# Side-chain swaps in a minibinder against a rhodanese-like protein

The surface covered by the binder lies on a rhodanese-like domain-containing protein from Elioraea tepida, and is formed by helices and the loops around them, including the stretch at the start of the chain. The target sequence used here may represent a single domain of that protein.

Target sequence: MVGETPPSVPFATVIGADEVAKLQSDPRRPVFIDVASGDRRTTVPGATWLPGAGICDRDSPRMQARFEERVAALTENDKSRPVVVFCPNRNCWLSYNGAIRLAQAGYTDVRWFRDGTDGWRSSGRPLVRVEPGWTTVQASR

Starting binder, 87 residues: NKRKKEQEKFLRYVRVKAHAMIATKGRFQFNTIKGIMKETSKEYMPDDKELIRLLELLEKAKNTDERDAILKKILALVEKLQKELAQ

Co-folded model of the target and the binder:
């Protein structure tokens, strides 16, 4: 998939950096998931990085089950908790697919941070180094 | 009722992906997902021949209008199947 992502995604609400920042202190304890690809990442403080989670050609039942298992651990299996999903910027389709995967998993309050970590930085907010929040399929031994 | 829960999850998968395909006019990796939907329907909904037939037609769709028409029929059938599963 190439080009700029659509301005909306089915079953999710588009939010900006100010809304993400407000959610960081929300008493419902929203979960923040970065689905960008790569070997190294700086991201929104407190986010979990799931490299590979947004890749659409890995939309097998096994990959979806791995994703659902990991997100269920993060949300304590509460399908009503807000879940924020993002990647670097509005040209990144990985977070679009991530939002779809969350809706498929049954989450009812999916927030798509479309401007991503580029938008976060542009808003004057710091990014922090993060390790992958799961092992990739290729790292399996 | 483990089978029923698996069928419910599959129907939600089809619904979500079909909406995304329509909304993006097929940019949402349509060719990859339609094959997965067809093979998975044989596993989870083997007795619903109409769903399988519609997914086969989806693979053969030649333009956006034909594809969207088939996707809308799939969405209507999924709604019916979801109601039947709730009984």
């Amino acid at each position: 998939m190439v080009g700029e992502t659509p301005p909306s995604v089915p079953f999710a609400t588009v939010i900006g950096a100010d809304e993400v920042a407000k959610l960081q202190s929300d008493p419902r304890r929203p979960v923040f998931i970065d689905v960008a690809s790569g070997d190294r990442r700086t991201t929104v403080p407190g986010a979990t990085w799931l490299p590979g989670a947004g890749i659409c050609d890995r939309d097998s039942p096994r990959m979806q089950a791995r994703f659902e298992e990991r997100v269920a651990a993060l949300t304590e299996n509460d399908k009503s908790r807000p879940v924020v999903v993002f990647c670097p910027n509005r040209n990144c389709w990985l977070s679009y697919n991530g939002a779809i995967r969350l809706a498929q998993a049954g989450y009812t309050d999916v927030r798509w941070f479309r401007d991503g970590t580029d938008g976060w930085r542009s808003s004057g907010r710091p990014l922090v180094r993060v390790e992958p929040g799961w092992t990739t399929v290729q790292a399996s031994r | 009722n483990k089978r029923k829960k698996e069928q419910e999850k599959f129907l939600r998968y089809v619904r979500v992906k079909a909406h995304a395909m329509i909304a993006t006019k097929g940019r949402f990796q349509f060719n990859t997902i339609k094959g997965i939907m067809k093979e998975t329907s044989k596993e989870y909904m083997p007795d619903d021949k109409e769903l399988i037939r519609l997914l086969e037609l989806l693979e053969k769709a030649k333009n956006t209008d034909e594809r969207d028409a088939i996707l809308k029929k799939i969405l209507a059938l999924v709604e019916k199947l979801q109601k039947e599963l709730a009984q």

All structures and binding outcomes described here were computed, and none was measured. A script chose the swaps, and each candidate was built from, and compared with, the best design so far, called the current lead. The starting design filled that role at first, although the model could not place it on the target with confidence.

## The first helix and the loops

The first candidate carried K17→Q in the binder's first helix, where the lysine had no reliable contacts to report. It was less likely to bind, by the model, and was set aside. Its placement was also uncertain, so the effect of removing the positive charge could not be traced to any interaction.

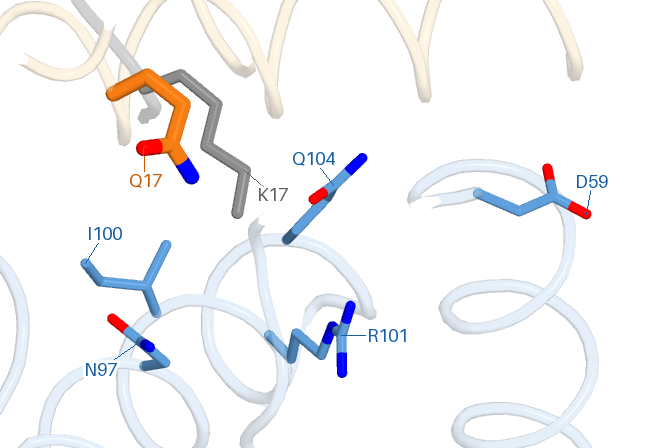
K17→Q near target D59, N97, I100, R101 and Q104, with the old side chain in gray, the new one in orange and target residues in blue. Throughout, dashed lines are the polar contacts of just the one model drawn; the text counts only contacts that most of the models share.

R27→K + F28→M altered neighbors in the loop after that helix, neither of which had established partners. The calculation disfavored the pair. One swap kept a positive charge and the other kept a nonpolar side chain, but without a dependable pose neither could be singled out.

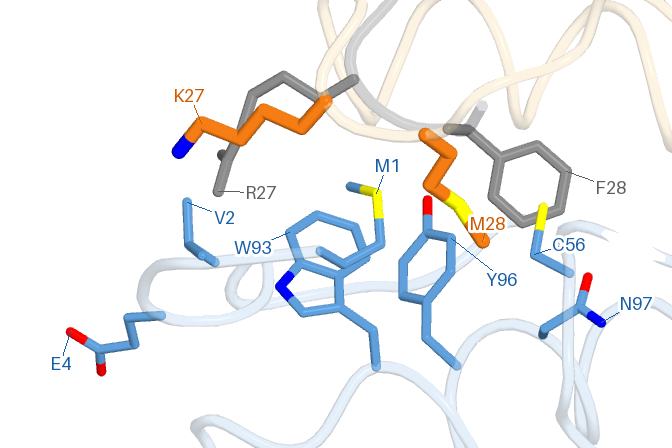
R27→K + F28→M with target M1, V2, E4, C56, W93, Y96 and N97.

H19→F replaced a polar ring in the first helix, also without known contacts, with a nonpolar one. This candidate ranked lower than the starting design. Its position on the target stayed unresolved, leaving no structural explanation.

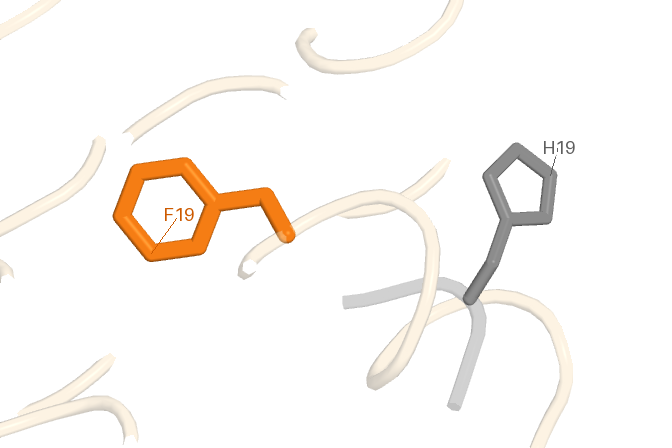
H19→F, with the old binder laid onto the new pose and no target residue close enough to be drawn.

K17→R + M45→Y combined a swap in the first helix with one in a later loop, at positions whose partners were still undefined. The pair was predicted to improve binding and became the current lead. The binder now had a credible pose, in which R17 lay against target I100 and hydrogen-bonded to Q104, despite sitting near the like charge of R101. Binder Y45 made no consistent contact. Arginine's broad, hydrogen-bonding tip was a plausible source of the gain, although the swaps were not tested separately.

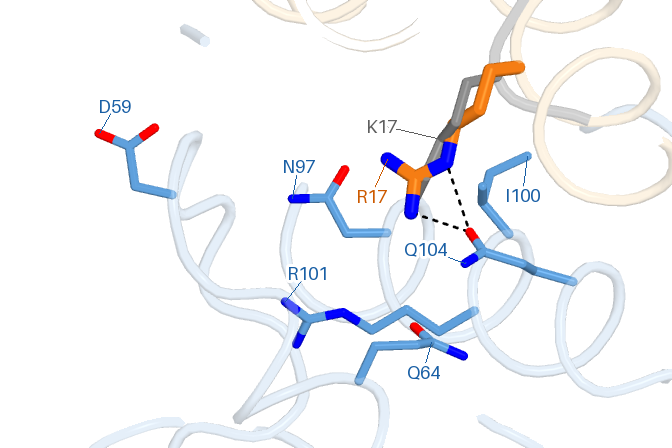
K17→R with target D59, Q64, N97, I100, R101 and Q104.

## The surface around target Y96 and I100

V16→S + F28→L changed two nonpolar binder residues. V16, in the first helix, had rested against target F11, I100 and A103, while F28, in the loop, had touched M1, Y96, N97 and I100. The candidate was far less likely to bind, by the model, and could no longer be placed reliably. Serine would cover a nonpolar patch poorly and leucine might fit differently from a flat ring, so either swap could have contributed.

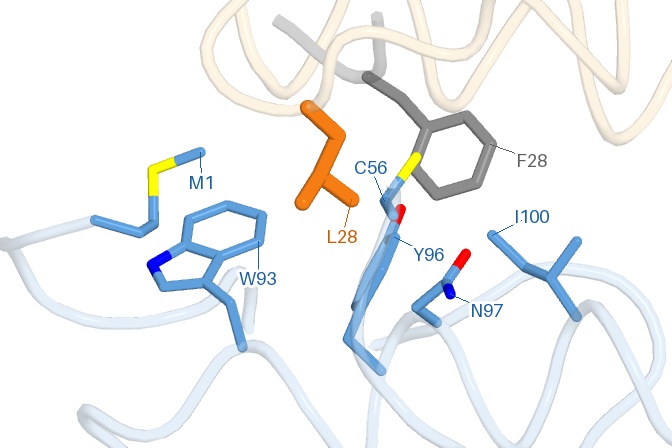
F28→L with target M1, C56, W93, Y96, N97 and I100.

R27→N shortened a binder loop residue that had lain against target W93. The swap was predicted to impair binding. Asparagine lost the tryptophan contact and only grazed target M1. A long, positively charged side chain can lie along an aromatic ring, and asparagine probably lacked the reach to do so.

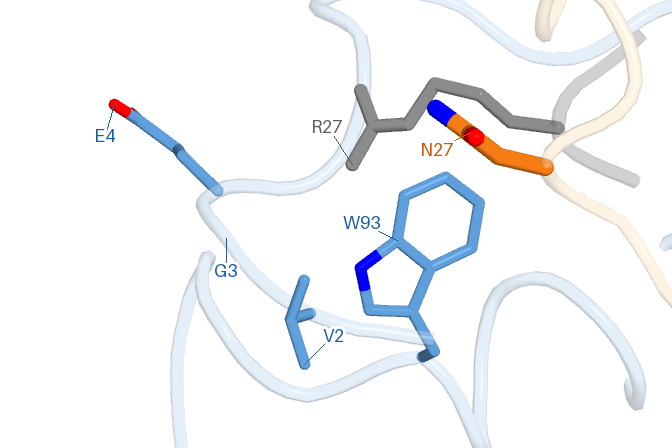
R27→N with target V2, G3, E4 and W93.

A23→L enlarged a residue of the binder's first helix that had touched target P10. The calculation strongly disfavored it, and the pose became uncertain. Alanine lets a helix approach its partner closely, and leucine probably needed more room than the proline left.

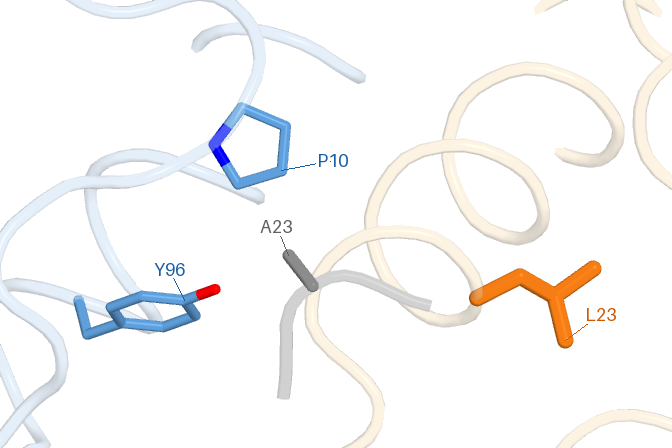
A23→L near target P10 and Y96, with the variant laid onto the earlier design's pose.

F28→M was next made alone, replacing the ring that had touched target M1, Y96, N97 and I100. It ranked far higher and became the current lead. Methionine retained M1, Y96 and N97 but not I100. Elsewhere, binder K9 formed a salt bridge with target E68, and binder Y13 hydrogen-bonded to E68 and leaned on Q64. The flexible side chain may have let the whole binder settle more comfortably. Its earlier, disfavored appearance had included R27→K and lacked R17 and Y45, so the accompanying residues evidently mattered.

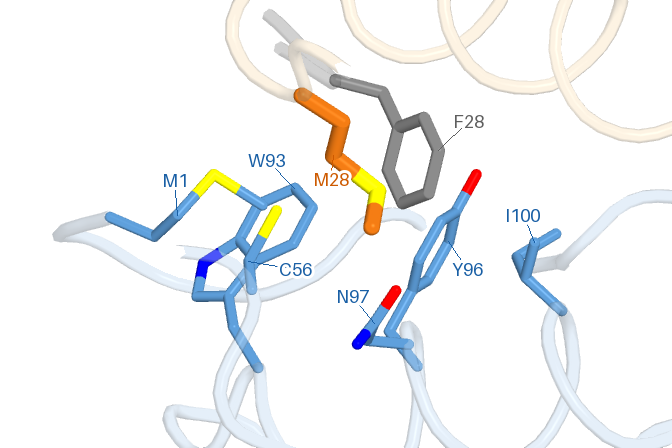
F28→M with target M1, C56, W93, Y96, N97 and I100.

## The second helix and the target loop around D59

T32→E placed an acid in the binder's second helix, where threonine had only brushed target D59. The swap was predicted to be advantageous and was carried forward. E32 lay against target R58, and new contacts joined binder M28 to W93, F30 to C56 and I36 to P61. Binder Y13 left Q64 and E68, and R17 lost its close packing with Q104. No salt bridge to R58 was seen, so the gain may have reflected a shift in how the binder sat more than charge pairing.

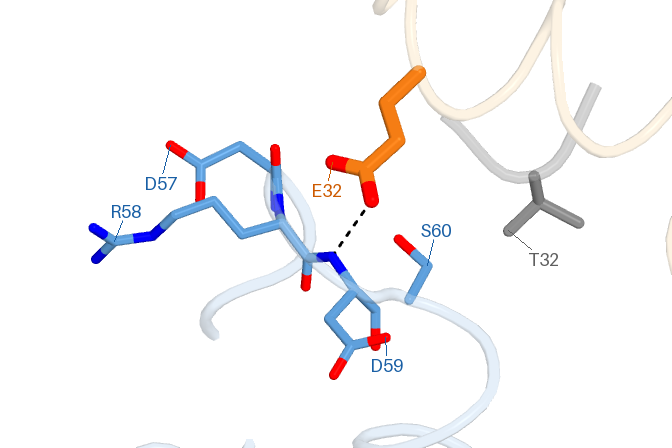
T32→E with target D57, R58, D59 and S60, the old binder laid onto the new pose.

Y13→N + E32→Y changed both binder helices, where Y13 had touched target Q104 and E32 had touched R58. The pair was predicted to be severely damaging. N13 still touched Q104 and hydrogen-bonded to it, while Y32 lay against S60 and P61. Binder R17 also gained a salt bridge with D59, and M28 reached C56. These contacts did not explain the decline, and showed that added interactions need not mean stronger predicted binding.

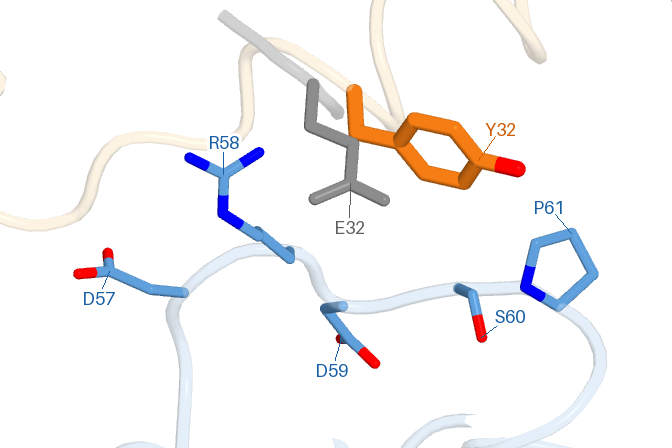
E32→Y with target D57, R58, D59, S60 and P61.

## The binder's contact face from target P10 to C56

A23→L was tried on the current lead, which now carried M28 and E32 and still had its alanine against target P10. The candidate ranked far lower, with no trustworthy placement. The same result in two backgrounds supported the inference that space beside the proline was tight.

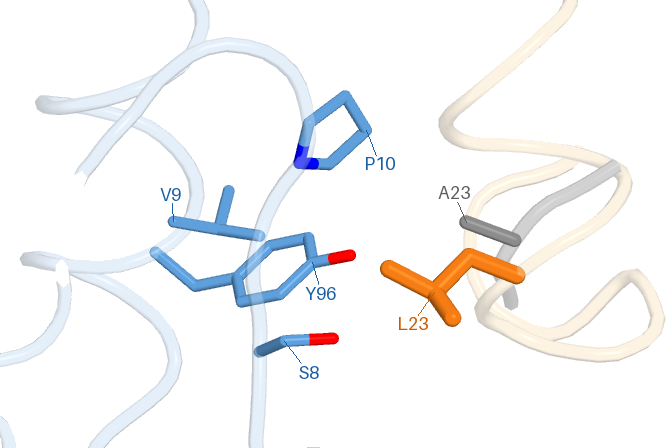
A23→L with target S8, V9, P10 and Y96.

A20→D introduced a charge into the first helix, where alanine had rested on target I100. It was predicted to impair binding greatly. Aspartate kept that contact and hydrogen-bonded to target Y96, but binder R12 lost Q104, M28 lost Y96 and F30 lost C56. The hydrogen bond probably could not repay the cost of drawing a carboxylate out of water and onto a nonpolar surface.

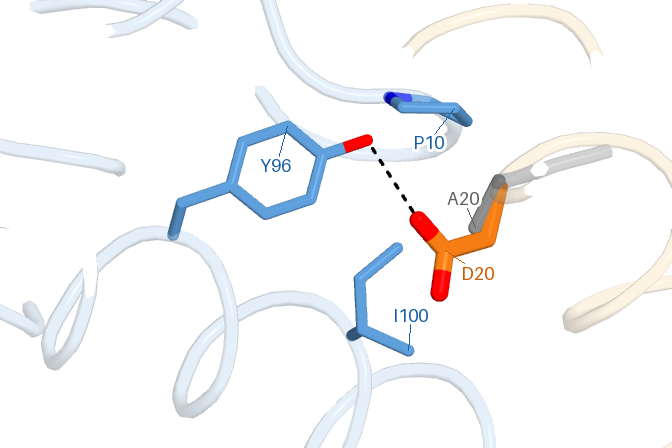
A20→D with target P10, Y96 and I100.

R15→I + V16→N altered adjacent residues of the first helix. R15 had lain against target F11, and V16 against F11, I100, A103 and Q104. The calculation strongly disfavored the pair and gave no dependable pose. This was another large decline involving a polar residue at binder position 16, consistent with a need for nonpolar packing there, though each case included a second swap.

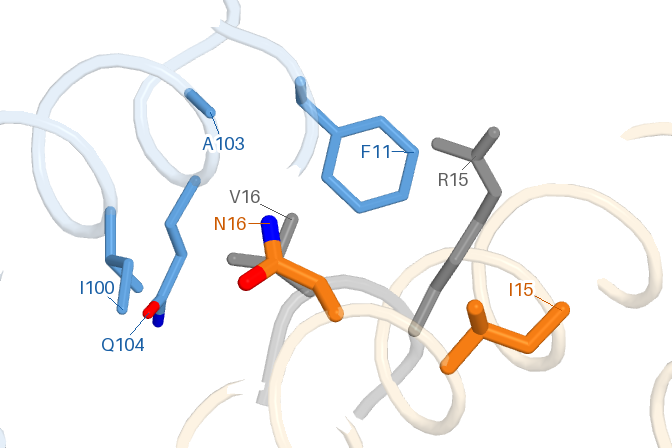
R15→I + V16→N with target F11, I100, A103 and Q104.

F30→Y added a hydroxyl to a binder loop ring that had touched target M1 and C56. The swap was predicted to be tolerated, ranking about level with the current lead, and was not adopted. Tyrosine kept only C56. Binder M28 picked up M1 and I100 but lost W93, and R12 lost Q104, so gains and losses may have roughly cancelled.

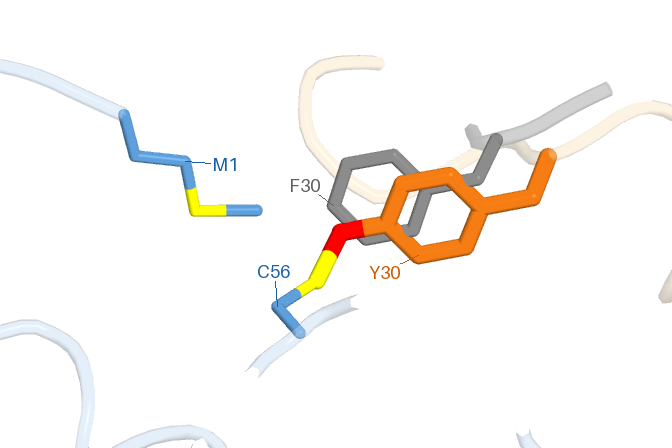
F30→Y with target M1 and C56.

A20→V put a larger nonpolar side chain where the binder's alanine had met target I100. The candidate was about as likely to bind, by the model, and the current lead was retained. Valine touched both P10 and I100, and binder M28 reached I100, while V16 and R17 lost it. R17 also moved away from target R101. Taken with the aspartate result, this suggested that position 20 accepted a little bulk more readily than a negative charge.

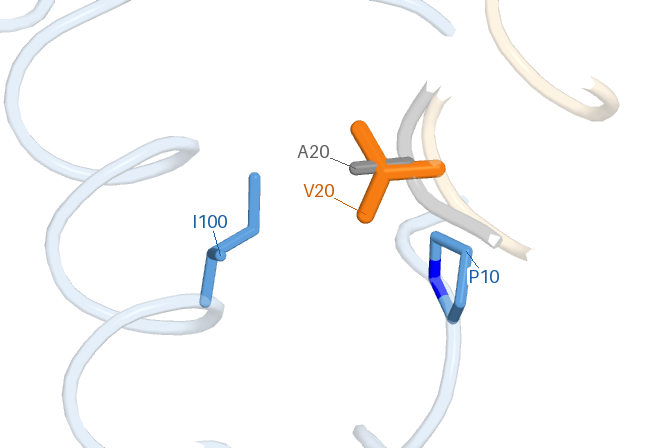
A20→V with target P10 and I100.

## The contacts near target Q104 and D59

Y13→M + E32→A replaced the binder tyrosine against target Q104 and the glutamate against R58. The pair was favored by the calculation and became the current lead. M13 kept the Q104 contact, A32 only skimmed D59, and binder M28 gained target M1. The R58 contact was therefore dispensable in this background. These modest changes did not clearly account for the gain, which could not be assigned to either swap.

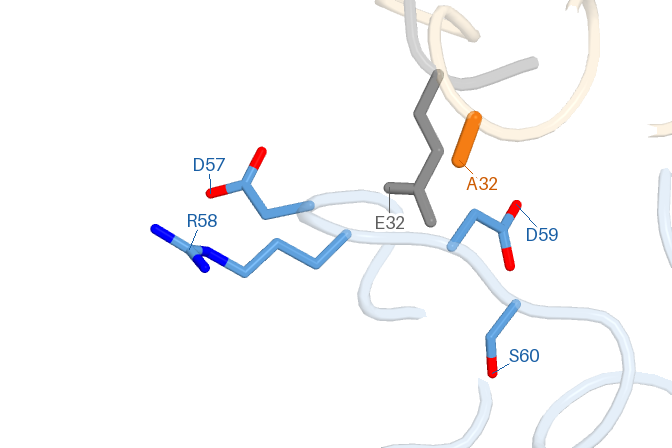
E32→A with target D57, R58, D59 and S60.

M13→R + R17→D rearranged the charges on the binder's first helix. M13 had touched target Q104, while R17 had formed a salt bridge with D59, lain against I100 and hydrogen-bonded to Q104, close to R101. The pair ranked far lower, and the model could not settle on a pose. Aspartate would lack arginine's reach and could repel D59, although the new arginine at position 13 may also have contributed.

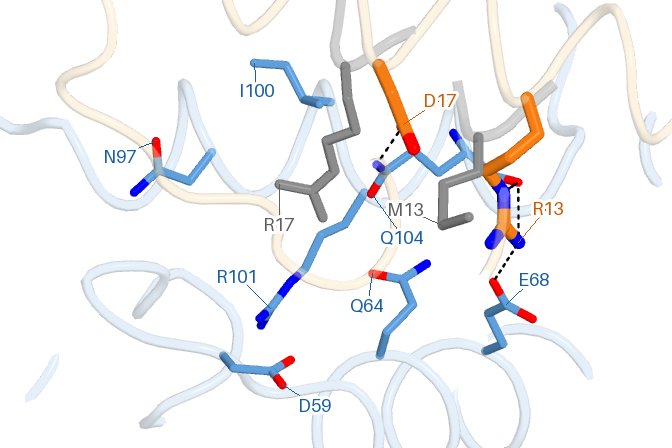
M13→R + R17→D with target D59, Q64, E68, N97, I100, R101 and Q104.

## The complete interface

The best design overall was the candidate that introduced Y13→M + E32→A. Relative to the start it carried Y13→M + K17→R + F28→M + T32→A + M45→Y. It ranked far higher than the starting design, and its predicted interface was confident.

Final binder: NKRKKEQEKFLRMVRVRAHAMIATKGRMQFNAIKGIMKETSKEYYPDDKELIRLLELLEKAKNTDERDAILKKILALVEKLQKELAQ

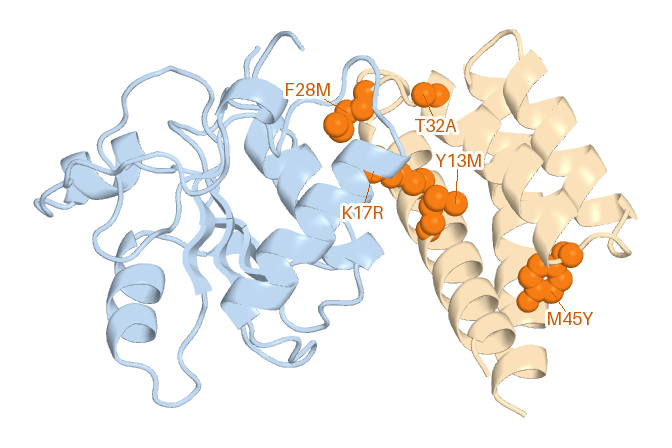
The whole final complex, with the target in pale blue, the binder in pale orange and side chains that differ from the start as orange spheres.

The predictions favored a binder whose first helix lay closely across target P10, F11, I100, A103 and Q104. That meant a nonpolar valine at binder position 16, alanine or valine at 20, and alanine at 23. Binder R15 and H19 also covered F11, while R12 and M13 met Q104, with R12 hydrogen-bonding to its backbone. Arginine appeared to suit position 17, where it could span target D59, I100 and Q104.

Beside this helix, the calculation favored a long arginine at binder position 27 against target W93, which binder T24 also touched. Flexible methionine at 28, the clearest single gain, lay among target M1, C56, W93, Y96 and N97. Position 30 accepted phenylalanine or tyrosine. In the second helix, binder I33 and I36 met target D59 and P61, and position 32 did not require an acid.

The predictions argued against leucine's bulk at binder position 23, a negative charge at 20 and a short asparagine at 27. With less certainty, because the swaps came in pairs, they also disfavored polar residues at 16, an acid at 17, and asparagine at 13 together with tyrosine at 32.